Student: What surface does this minibinder cover on ribosomal-protein-alanine acetyltransferase?

The target sequence is: MIDRKYLYSPFPTLDLDDIILRELTDTDAEDYFNYMNKPEMAIYITESNRPKTLEEAKEEIRYWSSLYKNHRSFYWGITLKSDNKLIGTAGFNIINLEHHKAEISYDLDYSYWGQGIMLKSIKNILKIADHIGIIRVQATVITDNLRSINLLERCGFAREGILKKYEIVANEHKDYYMYGRVL

The starting binder is: DDDDAEDALDERRFLAFRTDYDDDIVIDAFRFLLRRMKADPRLYPMLLEILRRRAGGVDPDDEAALAALSMKQVRGAYRKLARVYYEYGTFRSF

The two are predicted to dock like this:
Amino acid sequence: MIDRKYLYSPFPTLDLDDIILRELTDTDAEDYFNYMNKPEMAIYITESNRPKTLEEAKEEIRYWSSLYKNHRSFYWGITLKSDNKLIGTAGFNIINLEHHKAEISYDLDYSYWGQGIMLKSIKNILKIADHIGIIRVQATVITDNLRSINLLERCGFAREGILKKYEIVANEHKDYYMYGRVL
Amino acid sequence: DDDDAEDALDERRFLAFRTDYDDDIVIDAFRFLLRRMKADPRLYPMLLEILRRRAGGVDPDDEAALAALSMKQVRGAYRKLARVYYEYGTFRSF
């Protein structure tokens, strides 16, 4: 059983040199809206997951930030240390305390891809999962997102199966892989 | 009532979502949940049932009726919608 005391501790802010992983705040909504609406992101986002307005982005940020306040999960904003700009998010969209498992989710502003930022972020987030006693972390990834696939494999996830025609993205039924990282 | 008993059971199991945030935060999170659960055919029936029990059966597409909900109704629905979405929602990132 996971010790719930970790969900009541101060938010686990991570200083990773040129980036900081911190709690999401209302001031992150504009950056989130702007990068989630870059056309390069659209090939990997369902329409329901894309914020159509700044107000929708604020609503989503407020939901994600509420997970820690509810002692449910940790969900980080990935920010530039230099100016506090939000360039991505990453965290556990679910922690299942009964079965000692979690699901990880992440996104990164297209302008910051290819710099090892998400790799560094996810590796450190997974150390927190290990520390609190999570045995299994899972992720789903669209099968043609080779960058995300490589990221998961470099973080110790193994491919477990295919979810055929799992979601509609860019007006096409897309296949997804299920990845799991099991201790 | 049945809603109060369900909320008390959720608290004993550490499953309850807090509703003691400022009104505008709860309203915004509630609107996020409505949007996401309307779009998911697996969650839509659960959304309708929670709105029937906790928000007077409001149609989730009726913006005027949603805006007319009391904060007690909004908080009561939010509490259950948030738990359902957290437990059963399909999240993705890329």

Tutor: It covers a target helix bearing Glu59, Arg62 and Tyr63, the loop around Arg72, and nearby strands. Nothing here is measured; structures and outcomes alike are computed predictions.

Student: Binder Arg31, in helix 2, grazes target Glu59. Is R31H a gain-of-affinity mutation?

Tutor: No, predicted affinity is unchanged. Histidine also only grazes Glu59, suggesting that a positive charge adds little here.

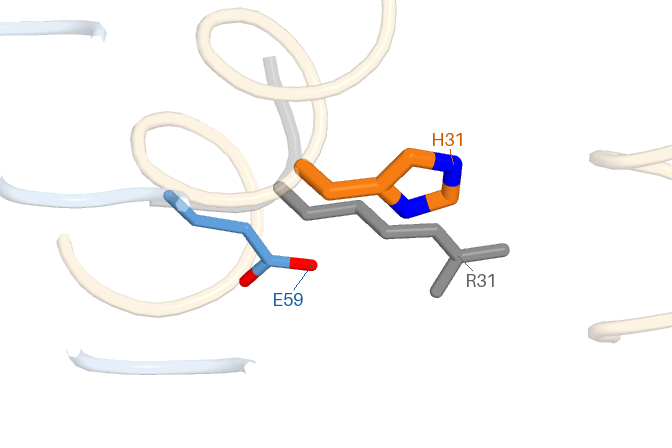
R31H beside target Glu59, with the old side chain gray, the new one orange and target residues blue. These views use one predicted model apiece and draw its polar contacts as dashes; some don't hold up in repeat predictions, and the text doesn't count them.

Student: Ile25, in the same binder helix, brushes target Arg62. Does I25D show enhanced affinity over the start?

Tutor: No, it is modelled as comparable. Aspartate forms salt bridges with target Arg62 and Lys69, but binder Asp24 loses its bonds to Arg62, so the changes may cancel.

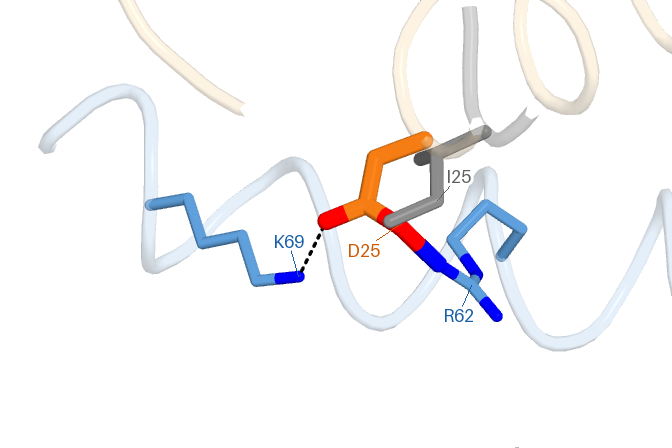
I25D with target Arg62 and Lys69.

Student: Binder Ala82, in helix 5, just reaches target Tyr63. How would a design carrying A82K fare?

Tutor: Likely worse than the start. No reliable bound arrangement emerges, though a long, charged lysine may fit poorly where alanine sits.

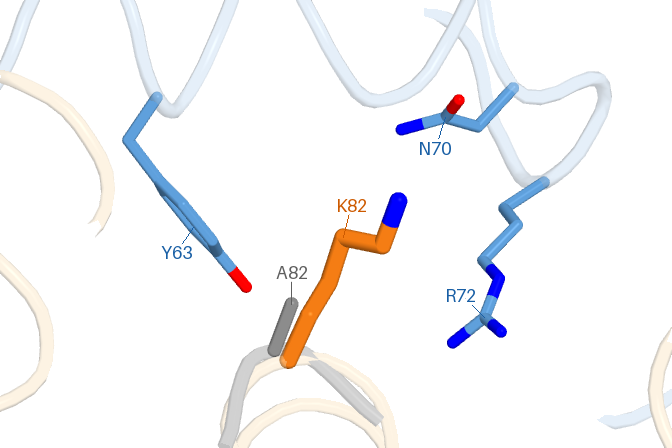
A82K with target Tyr63, Asn70 and Arg72.

Student: Binder loop residue Tyr21 lies against target Ser66 and Lys69, hydrogen-bonding to Asn70 and the Ser66 backbone. Is binding impaired by Y21H?

Tutor: No, it's predicted to be preserved. Histidine keeps the Lys69 and Asn70 contacts, so those with Ser66 seem dispensable.

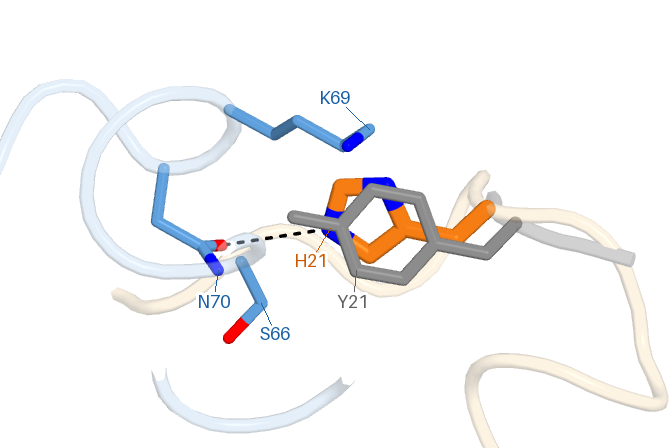
Y21H with target Ser66, Lys69 and Asn70.

Student: In binder helix 2, Leu33 rests on target Tyr63, and Arg35 forms salt bridges with target Glu56 and Glu59. Does L33D+R35F bring a gain in affinity?

Tutor: No, it sharply reduces predicted affinity, leaving the binder's placement uncertain. Putting a charge against an aromatic ring and removing salt bridges could both hurt, but their effects can't be separated.

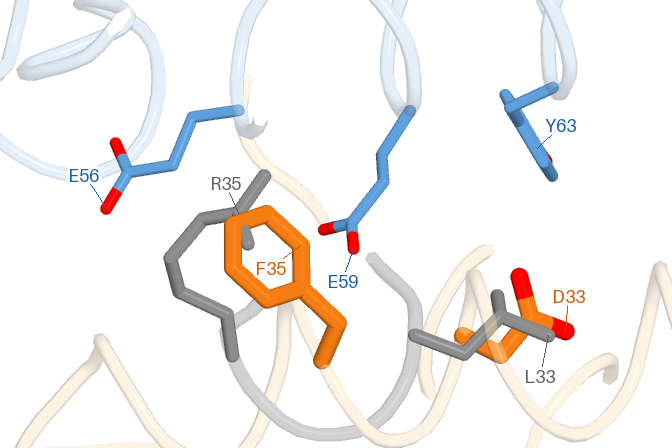
L33D+R35F with target Glu56, Glu59 and Tyr63.

Student: Binder loop residue Phe17 touches target Leu67, Asn70 and Arg72. Tyr86, in helix 5, nestles against target Leu67, Arg72 and Ile94, hydrogen-bonding to the Arg72 and Ile95 backbones. Does F17W+Y86K show enhanced affinity?

Tutor: No, computed affinity is diminished, and there is no dependable structure to inspect. Tryptophan may crowd this patch, or lysine may poorly replace tyrosine's ring and hydroxyl.

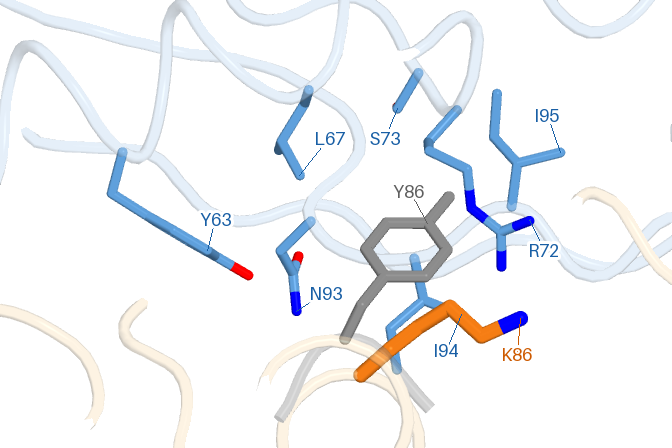
Y86K with target residues including Leu67, Arg72, Ile94 and Ile95.

Student: In the binder's tail, Arg92 leans on target Asn49, while Ser93 skims target Tyr106 and Thr140. How would R92H+S93M fare?

Tutor: Likely on par with the start. Histidine hydrogen-bonds to target Thr140 and Glu167, and methionine lies along target Ile104, Ser105, Tyr106 and Ala139. These gains may merely offset lost contacts, including the one with Asn49.

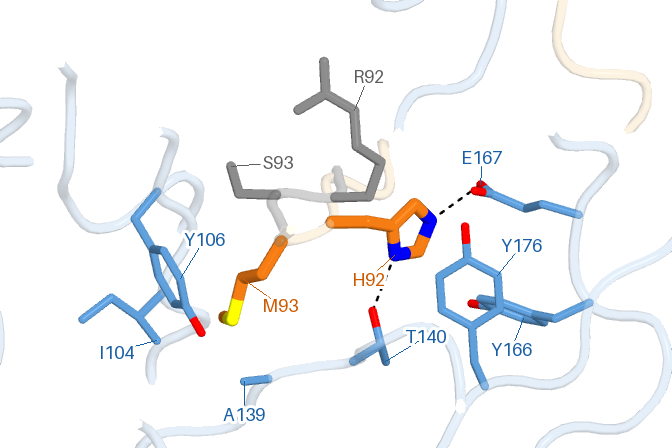
R92H+S93M with target residues including Ile104, Tyr106, Thr140 and Glu167.

Student: Binder Asp28, in helix 2, forms a salt bridge with target Arg62 but sits against the like-charged Glu59. Is binding impaired by D28Q?

Tutor: Yes, in the prediction, which gives no trustworthy contacts. Glutamine removes the repulsion, but presumably sacrifices the salt bridge while adding bulk.

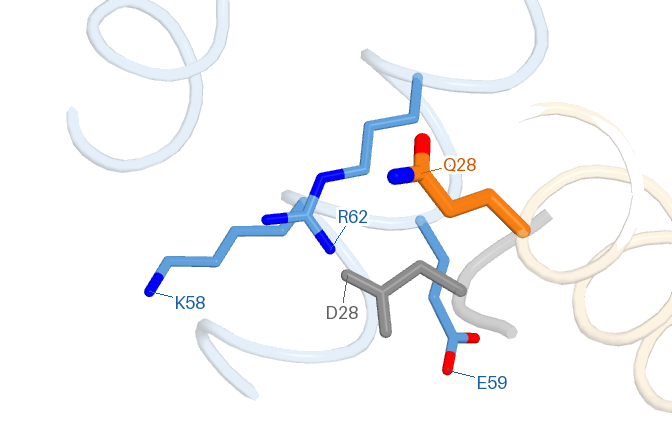
D28Q with target Lys58, Glu59 and Arg62.

Student: Is D28Y, replacing that same aspartate beside target Glu59 and Arg62, a gain-of-affinity mutation?

Tutor: No, it reduces expected affinity. The binding geometry is unresolved, but a large ring may lack room here.

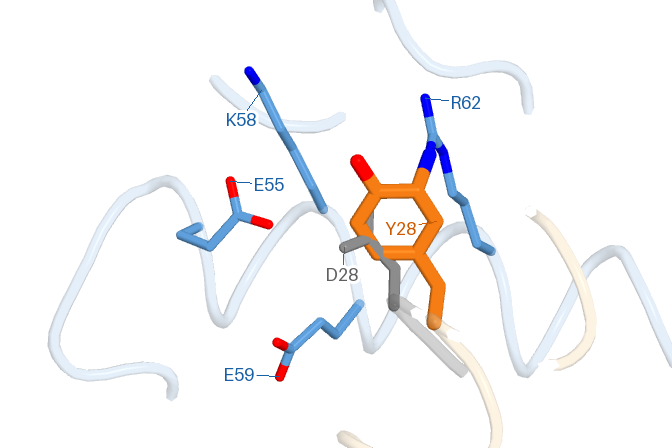
D28Y with target Glu55, Lys58, Glu59 and Arg62.

Student: Binder loop residue Phe14 touches target Arg4, and its backbone hydrogen-bonds to Arg72. Phe32, in helix 2, covers target Glu59, Glu60 and Tyr63. Does F14Q+F32E show enhanced affinity?

Tutor: No, predicted affinity is greatly diminished, with no convincing complex. A glutamate facing target glutamates is a plausible cause, though losing Phe14 may contribute.

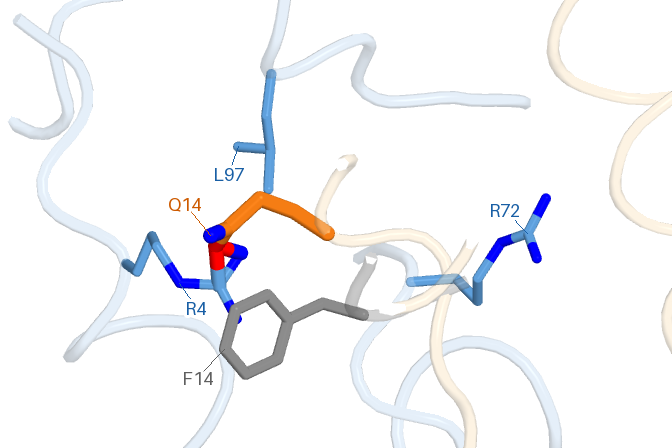
F14Q with target Arg4, Arg72 and Leu97.

Student: Binder Ala5, in helix 1, makes no lasting contact. Its loop residue Arg18 hydrogen-bonds to target Asn70 and the Lys69 backbone. How would A5E+R18S fare?

Tutor: Likely level with the start, which remains the best design so far. Serine keeps the Asn70 bond through its own backbone, which may explain why the side chain matters little.

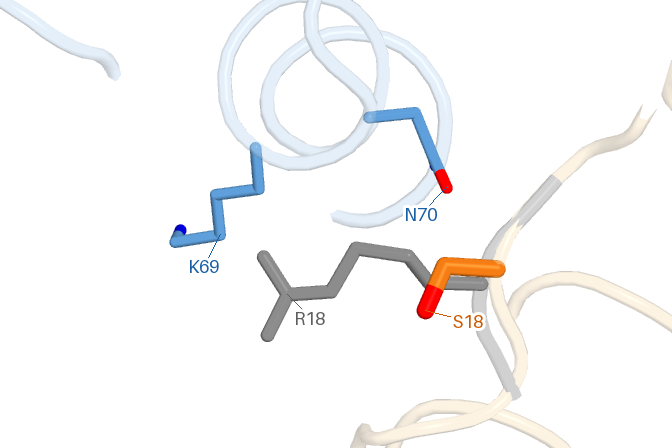
R18S with target Lys69 and Asn70.

Student: Is binding impaired by D28G, which removes the binder side chain lying against target Glu59 and Arg62?

Tutor: Not at all; predicted binding is greatly enhanced, making this the best design so far. Glycine hardly contacts either residue, but binder Ile25 now meets target Ser65 and Ser66, and binder Ala29 meets target Tyr63. Since glutamine and tyrosine also remove the charge yet fare worse, small size probably matters, letting the helix settle closer.

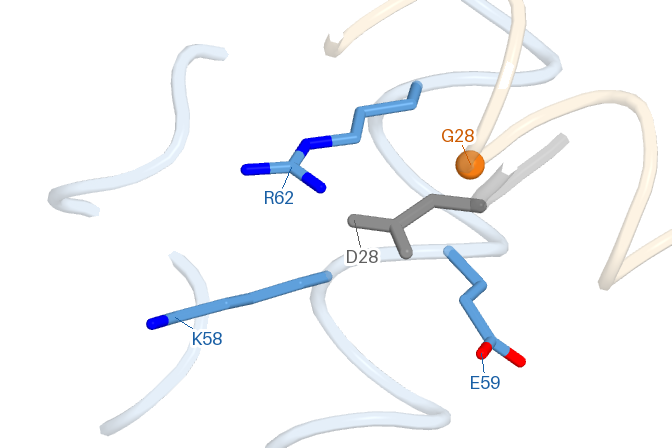
D28G with target Lys58, Glu59 and Arg62.

Student: With D28G carried forward, binder Arg36 in helix 2 hydrogen-bonds to target Asn49 and the Ser48 backbone. Tail residue Phe91 touches target Ile94 and Glu103. Does R36K+F91H bring a gain in affinity?

Tutor: Yes, modelled affinity improves, and both mutations are kept. Lysine retains those hydrogen bonds, while histidine rests on target Asn93. Binder Arg92 trades its salt bridge with target Glu60 for contacts with target Trp64, Thr89 and Ser105. That rearrangement may explain the gain, but neither mutation can be credited alone.

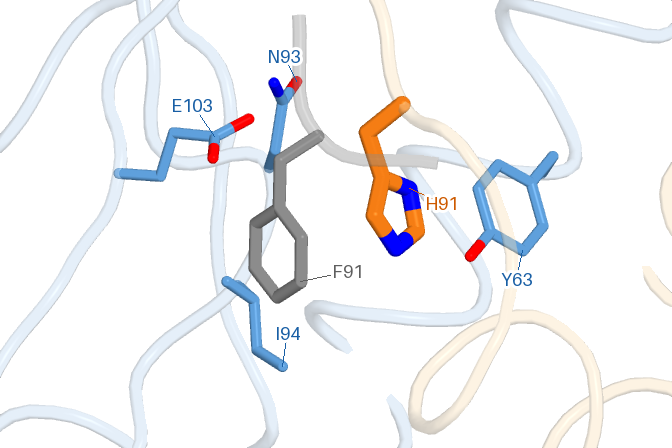
F91H with target Tyr63, Asn93, Ile94 and Glu103.

Student: Binder Arg92 now also hydrogen-bonds to target Tyr32 and pairs with target Asp107, while Ala29 in helix 2 sits on target Tyr63. Does A29E+R92V show enhanced affinity over the best design so far?

Tutor: No, it is predicted to be much diminished, and the binder can't be placed reliably. Valine cannot reproduce arginine's polar network, and glutamate may crowd Tyr63; either or both could be responsible.

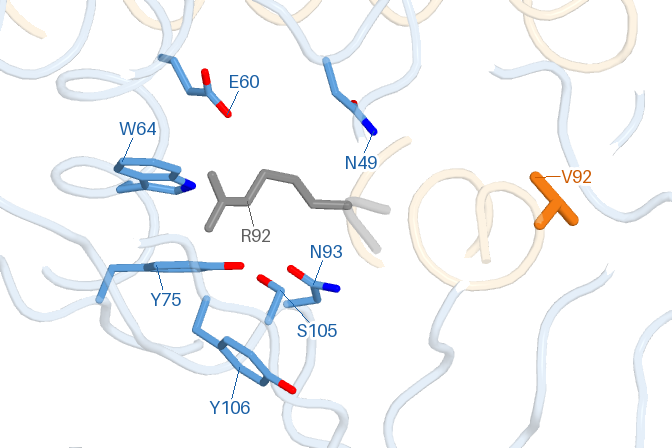
R92V laid onto the earlier design's pose, with target residues including Asn49, Trp64, Asn93 and Ser105.

Student: Binder Phe32 still covers target Glu59, Glu60 and Tyr63. How would F32M fare?

Tutor: Likely worse than the best design so far. Methionine touches the same residues, so its contacts don't explain the drop. Perhaps a flat, rigid ring fits better than a flexible chain.

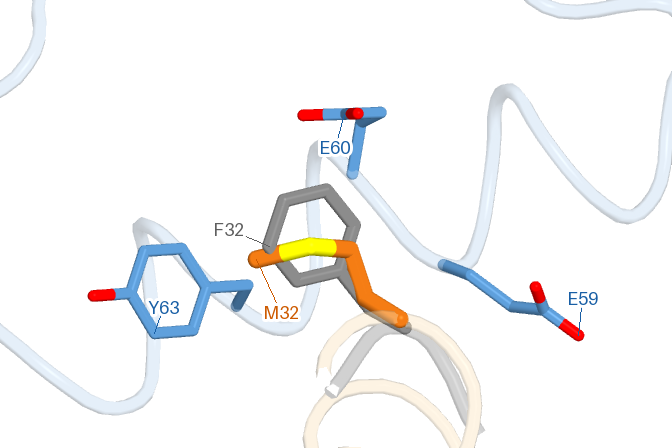
F32M with target Glu59, Glu60 and Tyr63.

Student: Binder Tyr21 still lies against target Ser66 and Lys69 and hydrogen-bonds to Asn70. Is binding impaired by Y21L?

Tutor: No, it's expected to be preserved. Leucine keeps the packing without the hydrogen bond, suggesting, as histidine does, that part of tyrosine's contacts is enough. The mutation isn't carried forward.

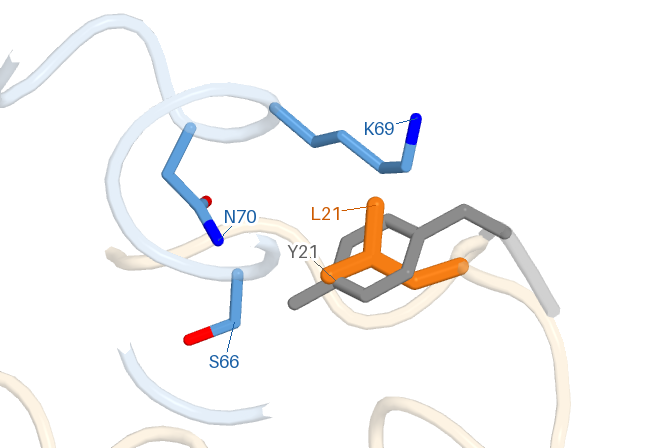
Y21L with target Ser66, Lys69 and Asn70.

Student: Which design ranks best overall?

Tutor: The one carrying D28G+R36K+F91H, predicted to bind far better than the start.

Its sequence is: DDDDAEDALDERRFLAFRTDYDDDIVIGAFRFLLRKMKADPRLYPMLLEILRRRAGGVDPDDEAALAALSMKQVRGAYRKLARVYYEYGTHRSF

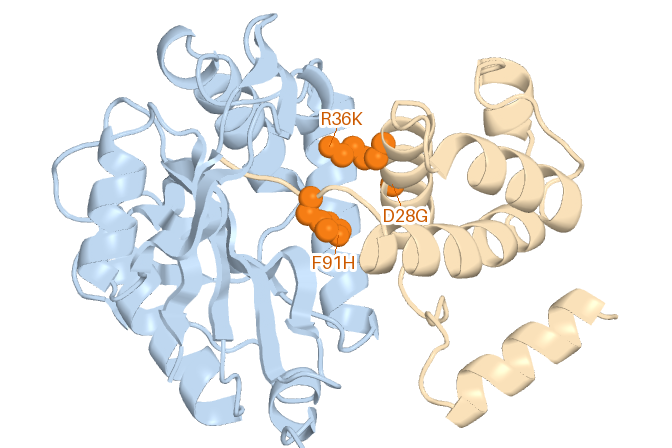
The whole complex, with the target pale blue, the binder pale orange and D28G+R36K+F91H marked by orange spheres.

Student: What does this target want from a binder?

Tutor: The predictions favor a helix lying close against target Glu59 and Tyr63, with glycine at binder position 28 and an aromatic ring at 32. They also favor binder Lys36 and His91 together, with Arg92 reaching toward target Asp107.

They support keeping the binder's small Ala82 and, less certainly, nonpolar Ala29 and Leu33, positive Arg35, and aromatic Phe17 and Tyr86, whose evidence comes from paired mutations. Binder positions 18, 21, 25 and 31 look more tolerant. The predictions disfavor bulkier residues at 28, lysine at 82 and, probably, acidic side chains at 29, 32 or 33, where the helix meets target Tyr63 and its neighboring glutamates.